The binder covers an exposed strand edge and the neighboring helices on an alpha/beta fold hydrolase from Acinetobacter. One binder strand pairs with that edge through backbone hydrogen bonds, while side chains reach the helices on either side.

Target sequence, possibly just one domain: YSPAISAASGIDIQNVLQQERAWAGLQTKHLKVGDIEWVYSESGNSSKPTIILIHGLAGSRDNWNRVAYNLTPYYHVIIPDLPAHGDTKIPNDFDLSIPNLTEKLRRFAEAGHFEKNVHIAGHSMGGALALL

Starting minibinder, 91 residues: MEEIEKVVVDVDKPGFPQKKRETERLPDGSELTRIIGSVTSPSGLSFEDIEIIARPNQVVVSLLGPPNDPRLQVVPTFDPKTNELTLLVFR

Computed backbone of the complex, before any changes:
């Protein structure tokens, strides 16, 4: 990574990601829950079945964009950036342990009213978080 | 991404060998059912240790990583009314 290439990639990446979200029918949303300002992608509303897709470690909500294109016509799709990932920032000294991340995710789903008739799915670490 | 396969199995039939099926009563009186099993797709994809947790208003389905190819993405859903697990496989 040269600094010039990283800067250009960062600008291009943000535009590319924004276009990819729009192509998939996703809008960027924000939700403050306790001390976390969650950033998540959403398409649709609760008139469709809700599915929450959980990205893995080192990922972000955009890992699901291309798959979401196939889901958004039929599902209310919710894809959060986990704390300290993507655009979801954490306060100083935030506990990044799996039990705490799982509890924060649960509270996110409750605050967003994504807790009735919902599927939660993930792979690897995202799958472990989805189980809780 | 392109959907390359759709796998539908009844979790109580031989197409989904169960390793575990448990029912737990939660403190609020509701029931939670946990099912762990596996499925092999018609094209030979193997999905081990699929875990389903079903509550009256919530279904959680977890996969232990991608199947044989880490570039594949899988969206699992489970319908407790039909007992059907659906895996949508994308590449």
């Amino acid at each position: 990574y040269s600094p010039a290439i990283s800067a250009a990639s960062g600008i291009d990446i943000q535009n590319v990601l924004q276009q990819e979200r729009a192509w998939a029918g996703l809008q960027t949303k924000h939700l403050k829950v306790g001390d976390i300002e969650w950033v998540y992608s959403e398409s649709g509303n609760s008139s469709k079945p809700t599915i929450i897709l959980i990205h893995g470690l080192a990922g972000s909500r955009d890992n699901w964009n291309r798959v979401a294109y196939n889901l958004t016509p039929y599902y209310h799709v919710i894809i959060p950036d986990l704390p300290a990932h993507g655009d979801t920032k954490i306060p100083n000294d935030f506990d990044l342990s799996i039990p705490n991340l799982t509890e924060k995710l649960r509270r996110f789903a409750e605050a967003g009213h994504f807790e009735k008739n919902v599927h939660i799915a993930g792979h690897s670490m995202g799958g472990a978080l989805a189980l809780l | 991404m392109e959907e390359i396969e759709k796998v539908v199995v009844d979790v109580d039939k031989p197409g989904f060998p169960q390793k575990k099926r448990e029912t737990e009563r939660l403190p609020d009186g509701s029931e939670l059912t946990r099912i762990i099993g596996s499925v092999t797709s018609p094209s030979g994809l193997s999905f081990e240790d699929i875990e389903i947790i079903a509550r009256p208003n919530q279904v959680v389905v977890s996969l232990l990583g991608p199947p044989n190819d880490p570039r594949l993405q899988v969206v699992p859903t489970f319908d407790p009314k039909t007992n059907e697990l659906t895996l949508l496989v994308f590449r």

Every structure and binding outcome here comes from computation, not experiment. Each variant makes substitutions in the parent sequence, the best binder so far.

## Variant 1

Q: Binder Leu63 pairs with target Gly122 and Ser124 and touches His123, Pro76 meets target Ala121, and Leu88 grazes target Leu71. What does L63M+P76T+L88R do?

A: It is expected to hurt badly. No reliable binding arrangement emerges, leaving no contacts to identify a cause.

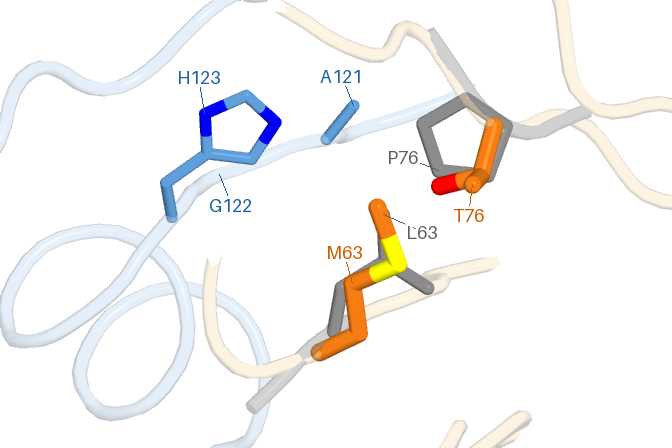
L63M and P76T near target Ala121, Gly122 and His123, with old side chains gray, new ones orange and target residues blue. Each close-up shows one of several predicted models, with close polar atoms joined by dashes; the text counts only contacts that most of the models share.

## Variant 2

Q: Binder Met1 touches target Arg66 and Val67, and Gly65 grazes target His123. Binder Gln73 contacts target Trp64 and Val67 and hydrogen-bonds to Asn63. How does M1T+G65Y+Q73M fare?

A: Little change is expected, so the parent sequence stays. Thr1 keeps only Arg66, Tyr65 makes no lasting contact, and Met73 retains the packing without the hydrogen bond, which may be dispensable.

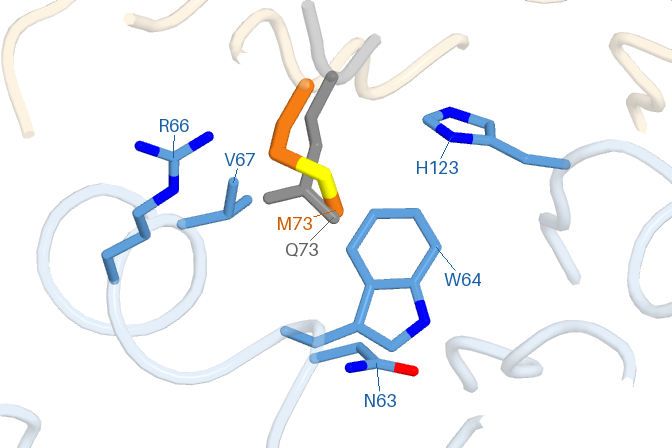
Q73M beside target Asn63, Trp64 and Val67.

## Variant 3

Q: What about M1F+L63K+V75A, at positions touching target Arg66 and Val67, His123, and Leu71, respectively?

A: This is expected to hurt severely, and the binder cannot be placed reliably. Charge on the pairing strand or lost hydrophobic bulk could contribute.

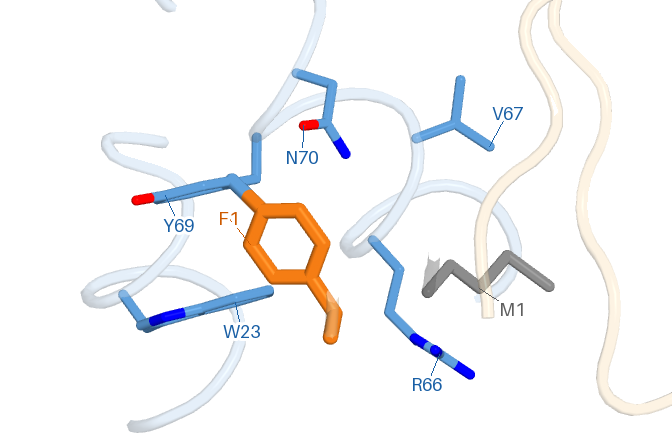
M1F near target Arg66, Val67 and Asn70.

## Variant 4

Q: Can M1E+L63S put polar side chains where Met1 meets target Arg66 and Val67 and Leu63 meets target His123?

A: The pair is expected to hurt. Glu1 keeps only Arg66, and Ser63 trades pairing with target Gly122 and Ser124 for a hydrogen bond to His123. The strand pairing seems to fray, despite new contacts with target Leu132.

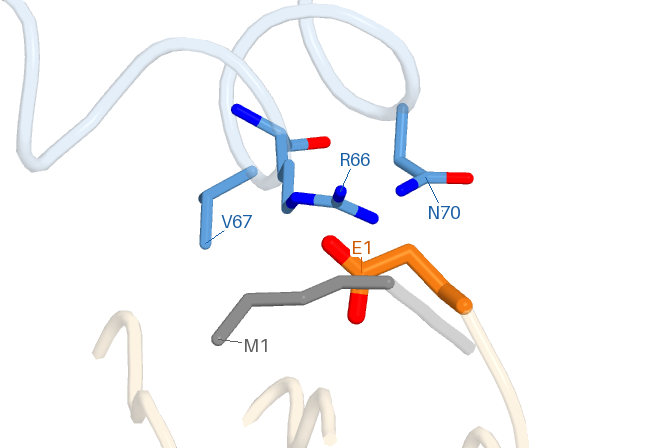
M1E beside target Arg66, Val67 and Asn70.

## Variant 5

Q: Binder Lys13 has no stable target contact, Gln58 touches target Val118, and Val59 pairs with target Val118 and Ile120 while touching His119. Does K13G+Q58E+V59I matter?

A: Predicted binding stays about level, and nothing is carried forward. Glu58 and Ile59 reproduce the old contacts.

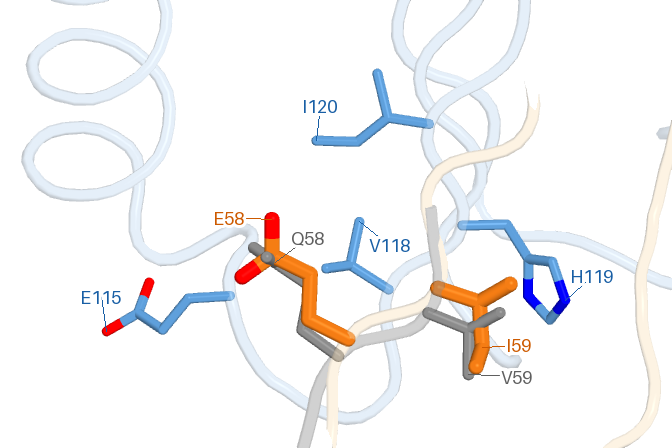
V59I and Q58E along target Val118, His119 and Ile120.

## Variant 6

Q: Binder Gln58 rests on target Val118, and Phe78's backbone hydrogen-bonds to target His119. What follows from Q58M+F78M?

A: It is expected to hurt greatly, with no dependable complex. Methionine could make the same backbone bond, so the contacts do not explain this.

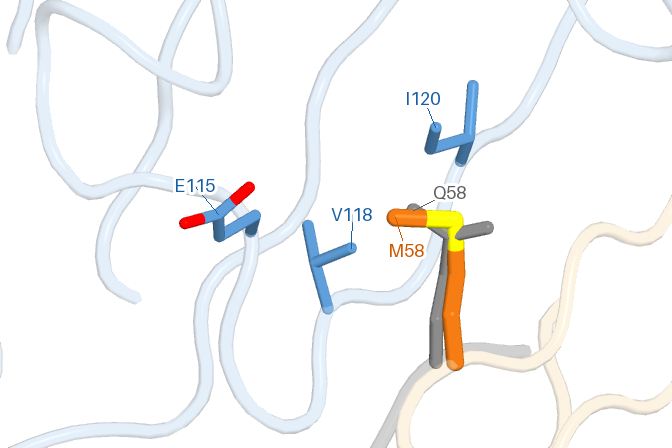
Q58M near target Glu115, Val118 and Ile120.

## Variant 7

Q: Binder Ser62 hydrogen-bonds to target Gly127 and touches Leu131. What if it changes alongside those same two positions, in Q58E+S62F+F78V?

A: The binder loses any clear placement, and the set is expected to hurt badly. Q58E was tolerated in variant 5, pointing toward crowding by Phe62 or the loss of Phe78.

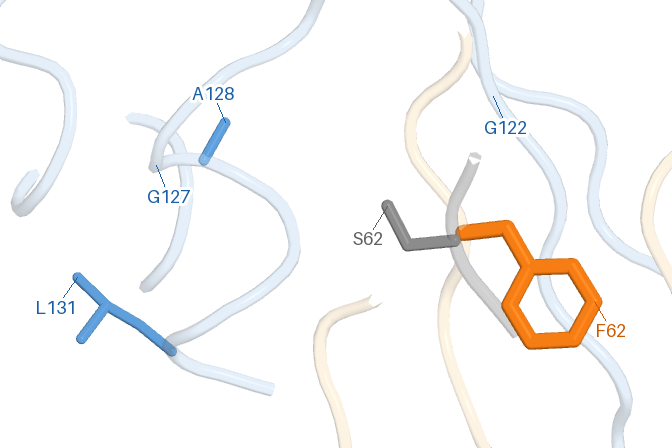
S62F beside target Gly127, Ala128 and Leu131.

## Variant 8

Q: Binder Leu72 brushes target His123, and Val75 sits against target Leu71. How does L72V+V75L compare?

A: It is expected to be neutral and is not kept. The longer Leu75 also reaches target Ile51 and Val67, but Met1 loses its contacts, so gains and losses may cancel.

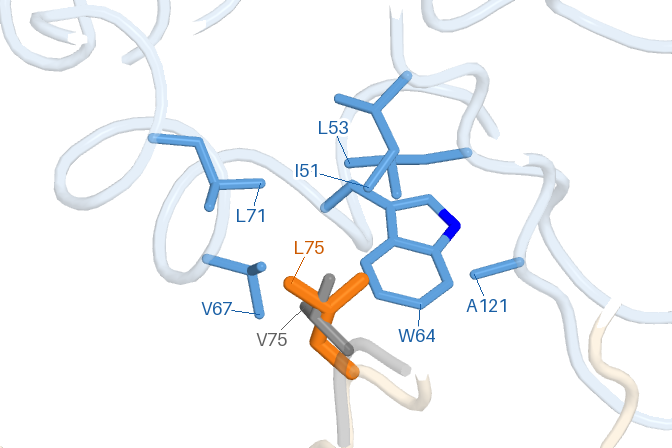
V75L among target Ile51, Val67 and Leu71.

## Variant 9

Q: Binder Leu45 lacks a stable target contact, Gln58 meets target Val118, and Ser62 meets target Gly127 and Leu131. What does L45F+Q58M+S62V bring?

A: It is expected to help and becomes the parent sequence. Met58 adds target Ile120, Val62 keeps serine's packing without its hydrogen bond, and Phe45 stays off the interface. Nonpolar side chains plausibly suit this greasy patch, though none earns individual credit. Q58M's presence here casts suspicion on F78M in variant 6.

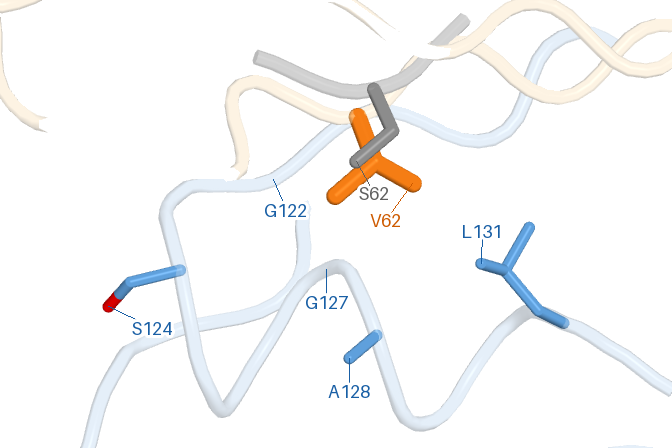
S62V near target Ser124, Gly127 and Leu131.

## Variant 10

Q: Binder Val60 nestles against target Ile120, Ala130 and Leu131, Met1 against target Arg66 and Val67, and Thr77 against target His119. Is there room for M1S+V60M+T77Q?

A: The trio is expected to hurt sharply, yielding no trustworthy complex. Longer side chains at 60 and 77 might crowd the strand edge.

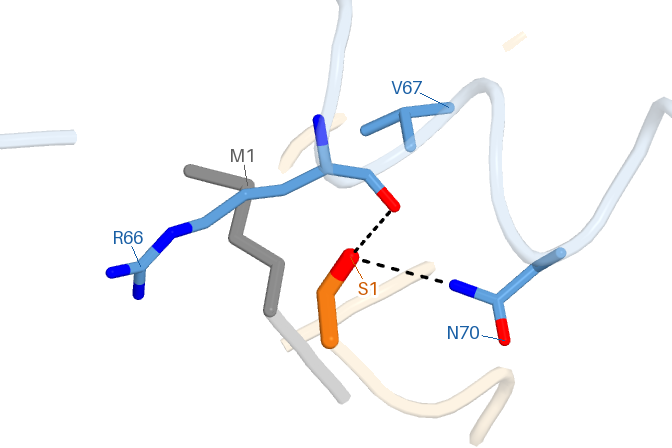
M1S near target Arg66, Val67 and Asn70.

## Variant 11

Q: Binder Leu63 leans on target His123, Leu72 now lacks a lasting contact, and Val74 skims target Trp64 and His123. What happens with L63F+L72I+V74I?

A: It is expected to hurt. Phe63 preserves leucine's contacts, Ile74 skims only Trp64, and Met1 leaves target Arg66 and Val67. A shifted fit is possible, but the cause is unclear.

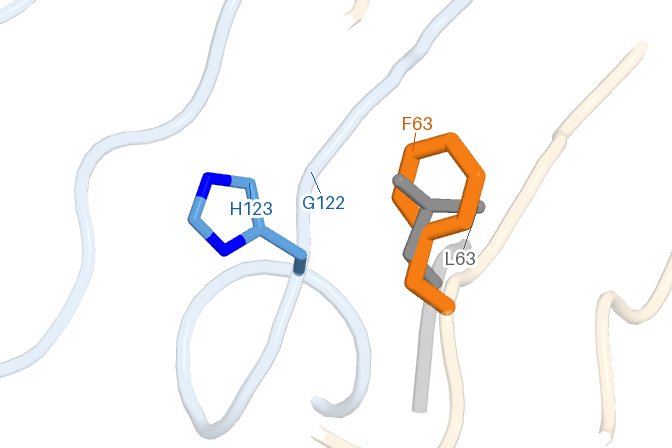
L63F beside target Gly122 and His123.

## Variant 12

Q: Binder Gln18 and Ala54 make no stable target contacts, while Val59 lies along target Val118, His119 and Ile120. Where does Q18V+A54P+V59I lead?

A: It is expected to help greatly and becomes the parent sequence. Contacts at the substituted positions are unchanged. Elsewhere, binder Arg34 and Ile53 gain target Ala130 and Val60 gains target Leu129, while Asn57 and Met58 lose contacts around target Val118. V59I brought no evident gain in variant 5, so Val18 or the rigid Pro54 may be reshaping the binder.

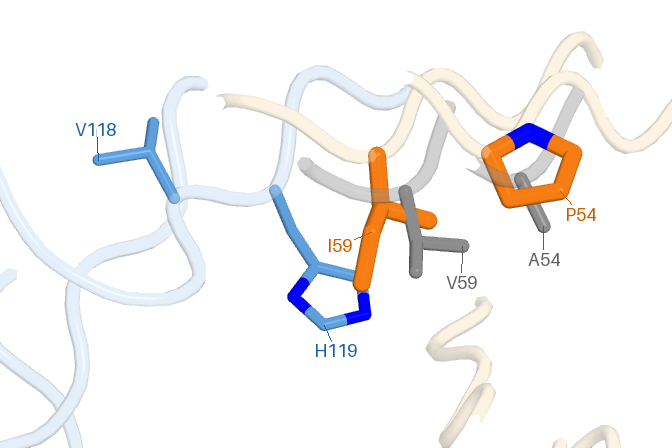
V59I and A54P with target Val118 and His119.

## Variant 13

Q: Binder Arg34 hydrogen-bonds to target Ala130, Gln73 touches target Val67, and Phe78 bonds to target His119. What is the effect of R34Q+Q73N+F78N?

A: These substitutions are expected to hurt heavily, with no settled binding arrangement. Shorter side chains may miss their partners, or the binder's fold may need Phe78.

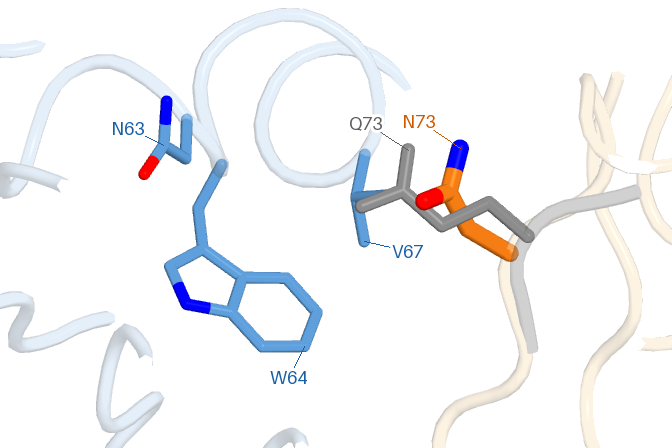
Q73N near target Asn63, Trp64 and Val67.

## Variant 14

Q: Neither Pro17 nor Glu48 of the binder consistently touches the target. What does P17R+E48D do?

A: The pair is expected to help, and both join the parent sequence. Neither new residue makes a lasting target contact, so the interface offers no explanation. Removing proline from a strand might steady the fold.

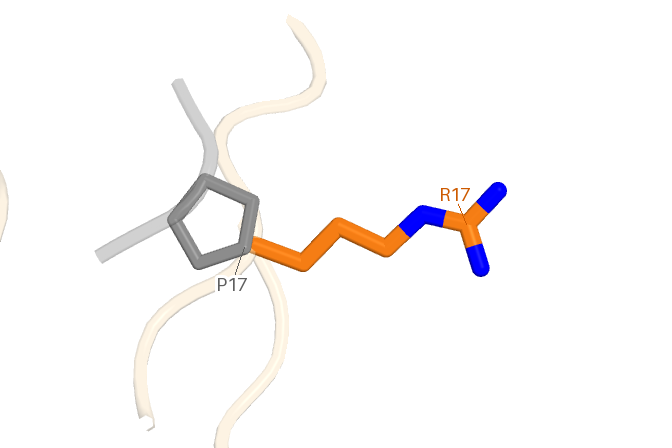
P17R, with no target residue close enough to draw.

## Variant 15

Q: Binder Val62 now meets target Ser124 and Leu129, Leu63 pairs with target Gly122, and Pro76 touches target Ala121. How does V62L+L63V+P76A turn out?

A: Though all remain nonpolar, it is expected to hurt badly, and no convincing complex forms. Shape probably matters here as well as greasiness.

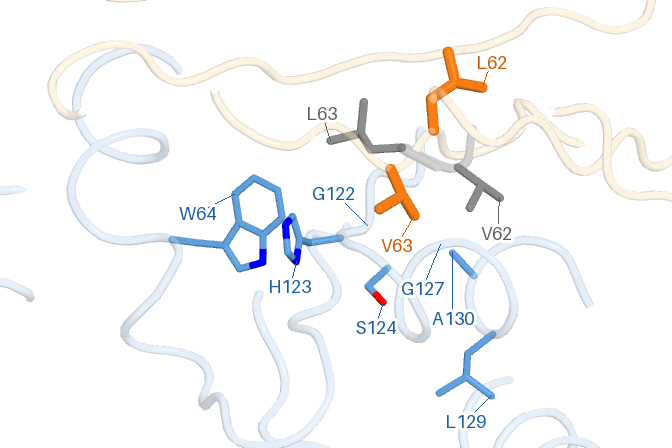
L63V and V62L near target Gly122, Ser124 and Leu129.

## Variant 16

Q: Binder Met1 and Phe90 both contact target Val67 and Asn70, with Met1 also reaching target Arg66. What comes of M1Q+F90T?

A: It is expected to hurt severely, leaving the binder's position uncertain. Variant 2 tolerated a polar residue at position 1, so losing the Phe90 ring is the likelier cause.

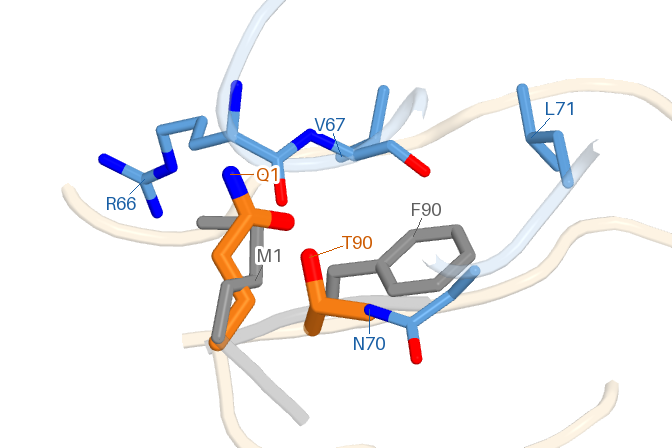
M1Q and F90T laid onto the parent sequence's pose, near target Arg66, Val67, Asn70 and Leu71.

## What this target wants

The best design is variant 14, predicted to bind far better than the start. It carries P17R+Q18V+L45F+E48D+A54P+Q58M+V59I+S62V.

Final sequence: MEEIEKVVVDVDKPGFRVKKRETERLPDGSELTRIIGSVTSPSGFSFDDIEIIPRPNMIVVVLLGPPNDPRLQVVPTFDPKTNELTLLVFR

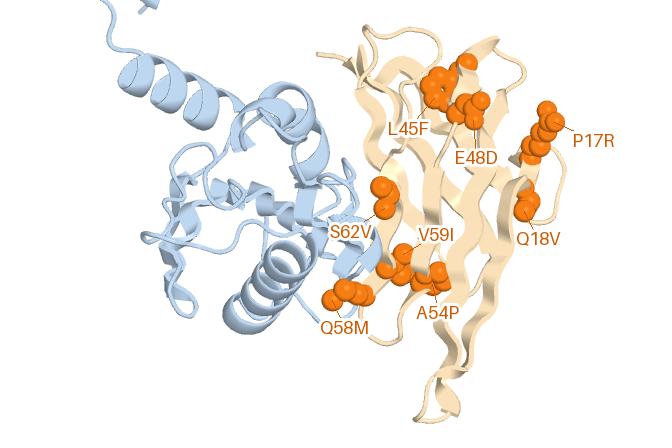
The final complex, with the target pale blue, the binder pale orange and side chains that differ from the start as orange spheres.

The predictions favor a binder strand whose backbone, at Ile59, Val61 and Leu63, pairs with target Val118, Ile120 and Gly122. Its preferred side chains are nonpolar: methionine at 58 against target Ile120, compact valines at 60 and 62 near target Leu129, and leucine at 63.

Beside that strand, the favored design places hydrophobic Val75 on target Leu71, Pro76 on target Ala121, and aromatic Phe90 on target Val67 and Asn70. Binder Arg34 hydrogen-bonds to the backbone of target Ala130, and Phe78's backbone bonds to target His119. Positions outside the interface can also improve predicted binding.

The predictions argue against enlarging binder positions 60 and 62 beyond valine, and against replacing Leu63, Pro76, Phe78 or Phe90. Every variant that does so fares worse, although each carries other substitutions too.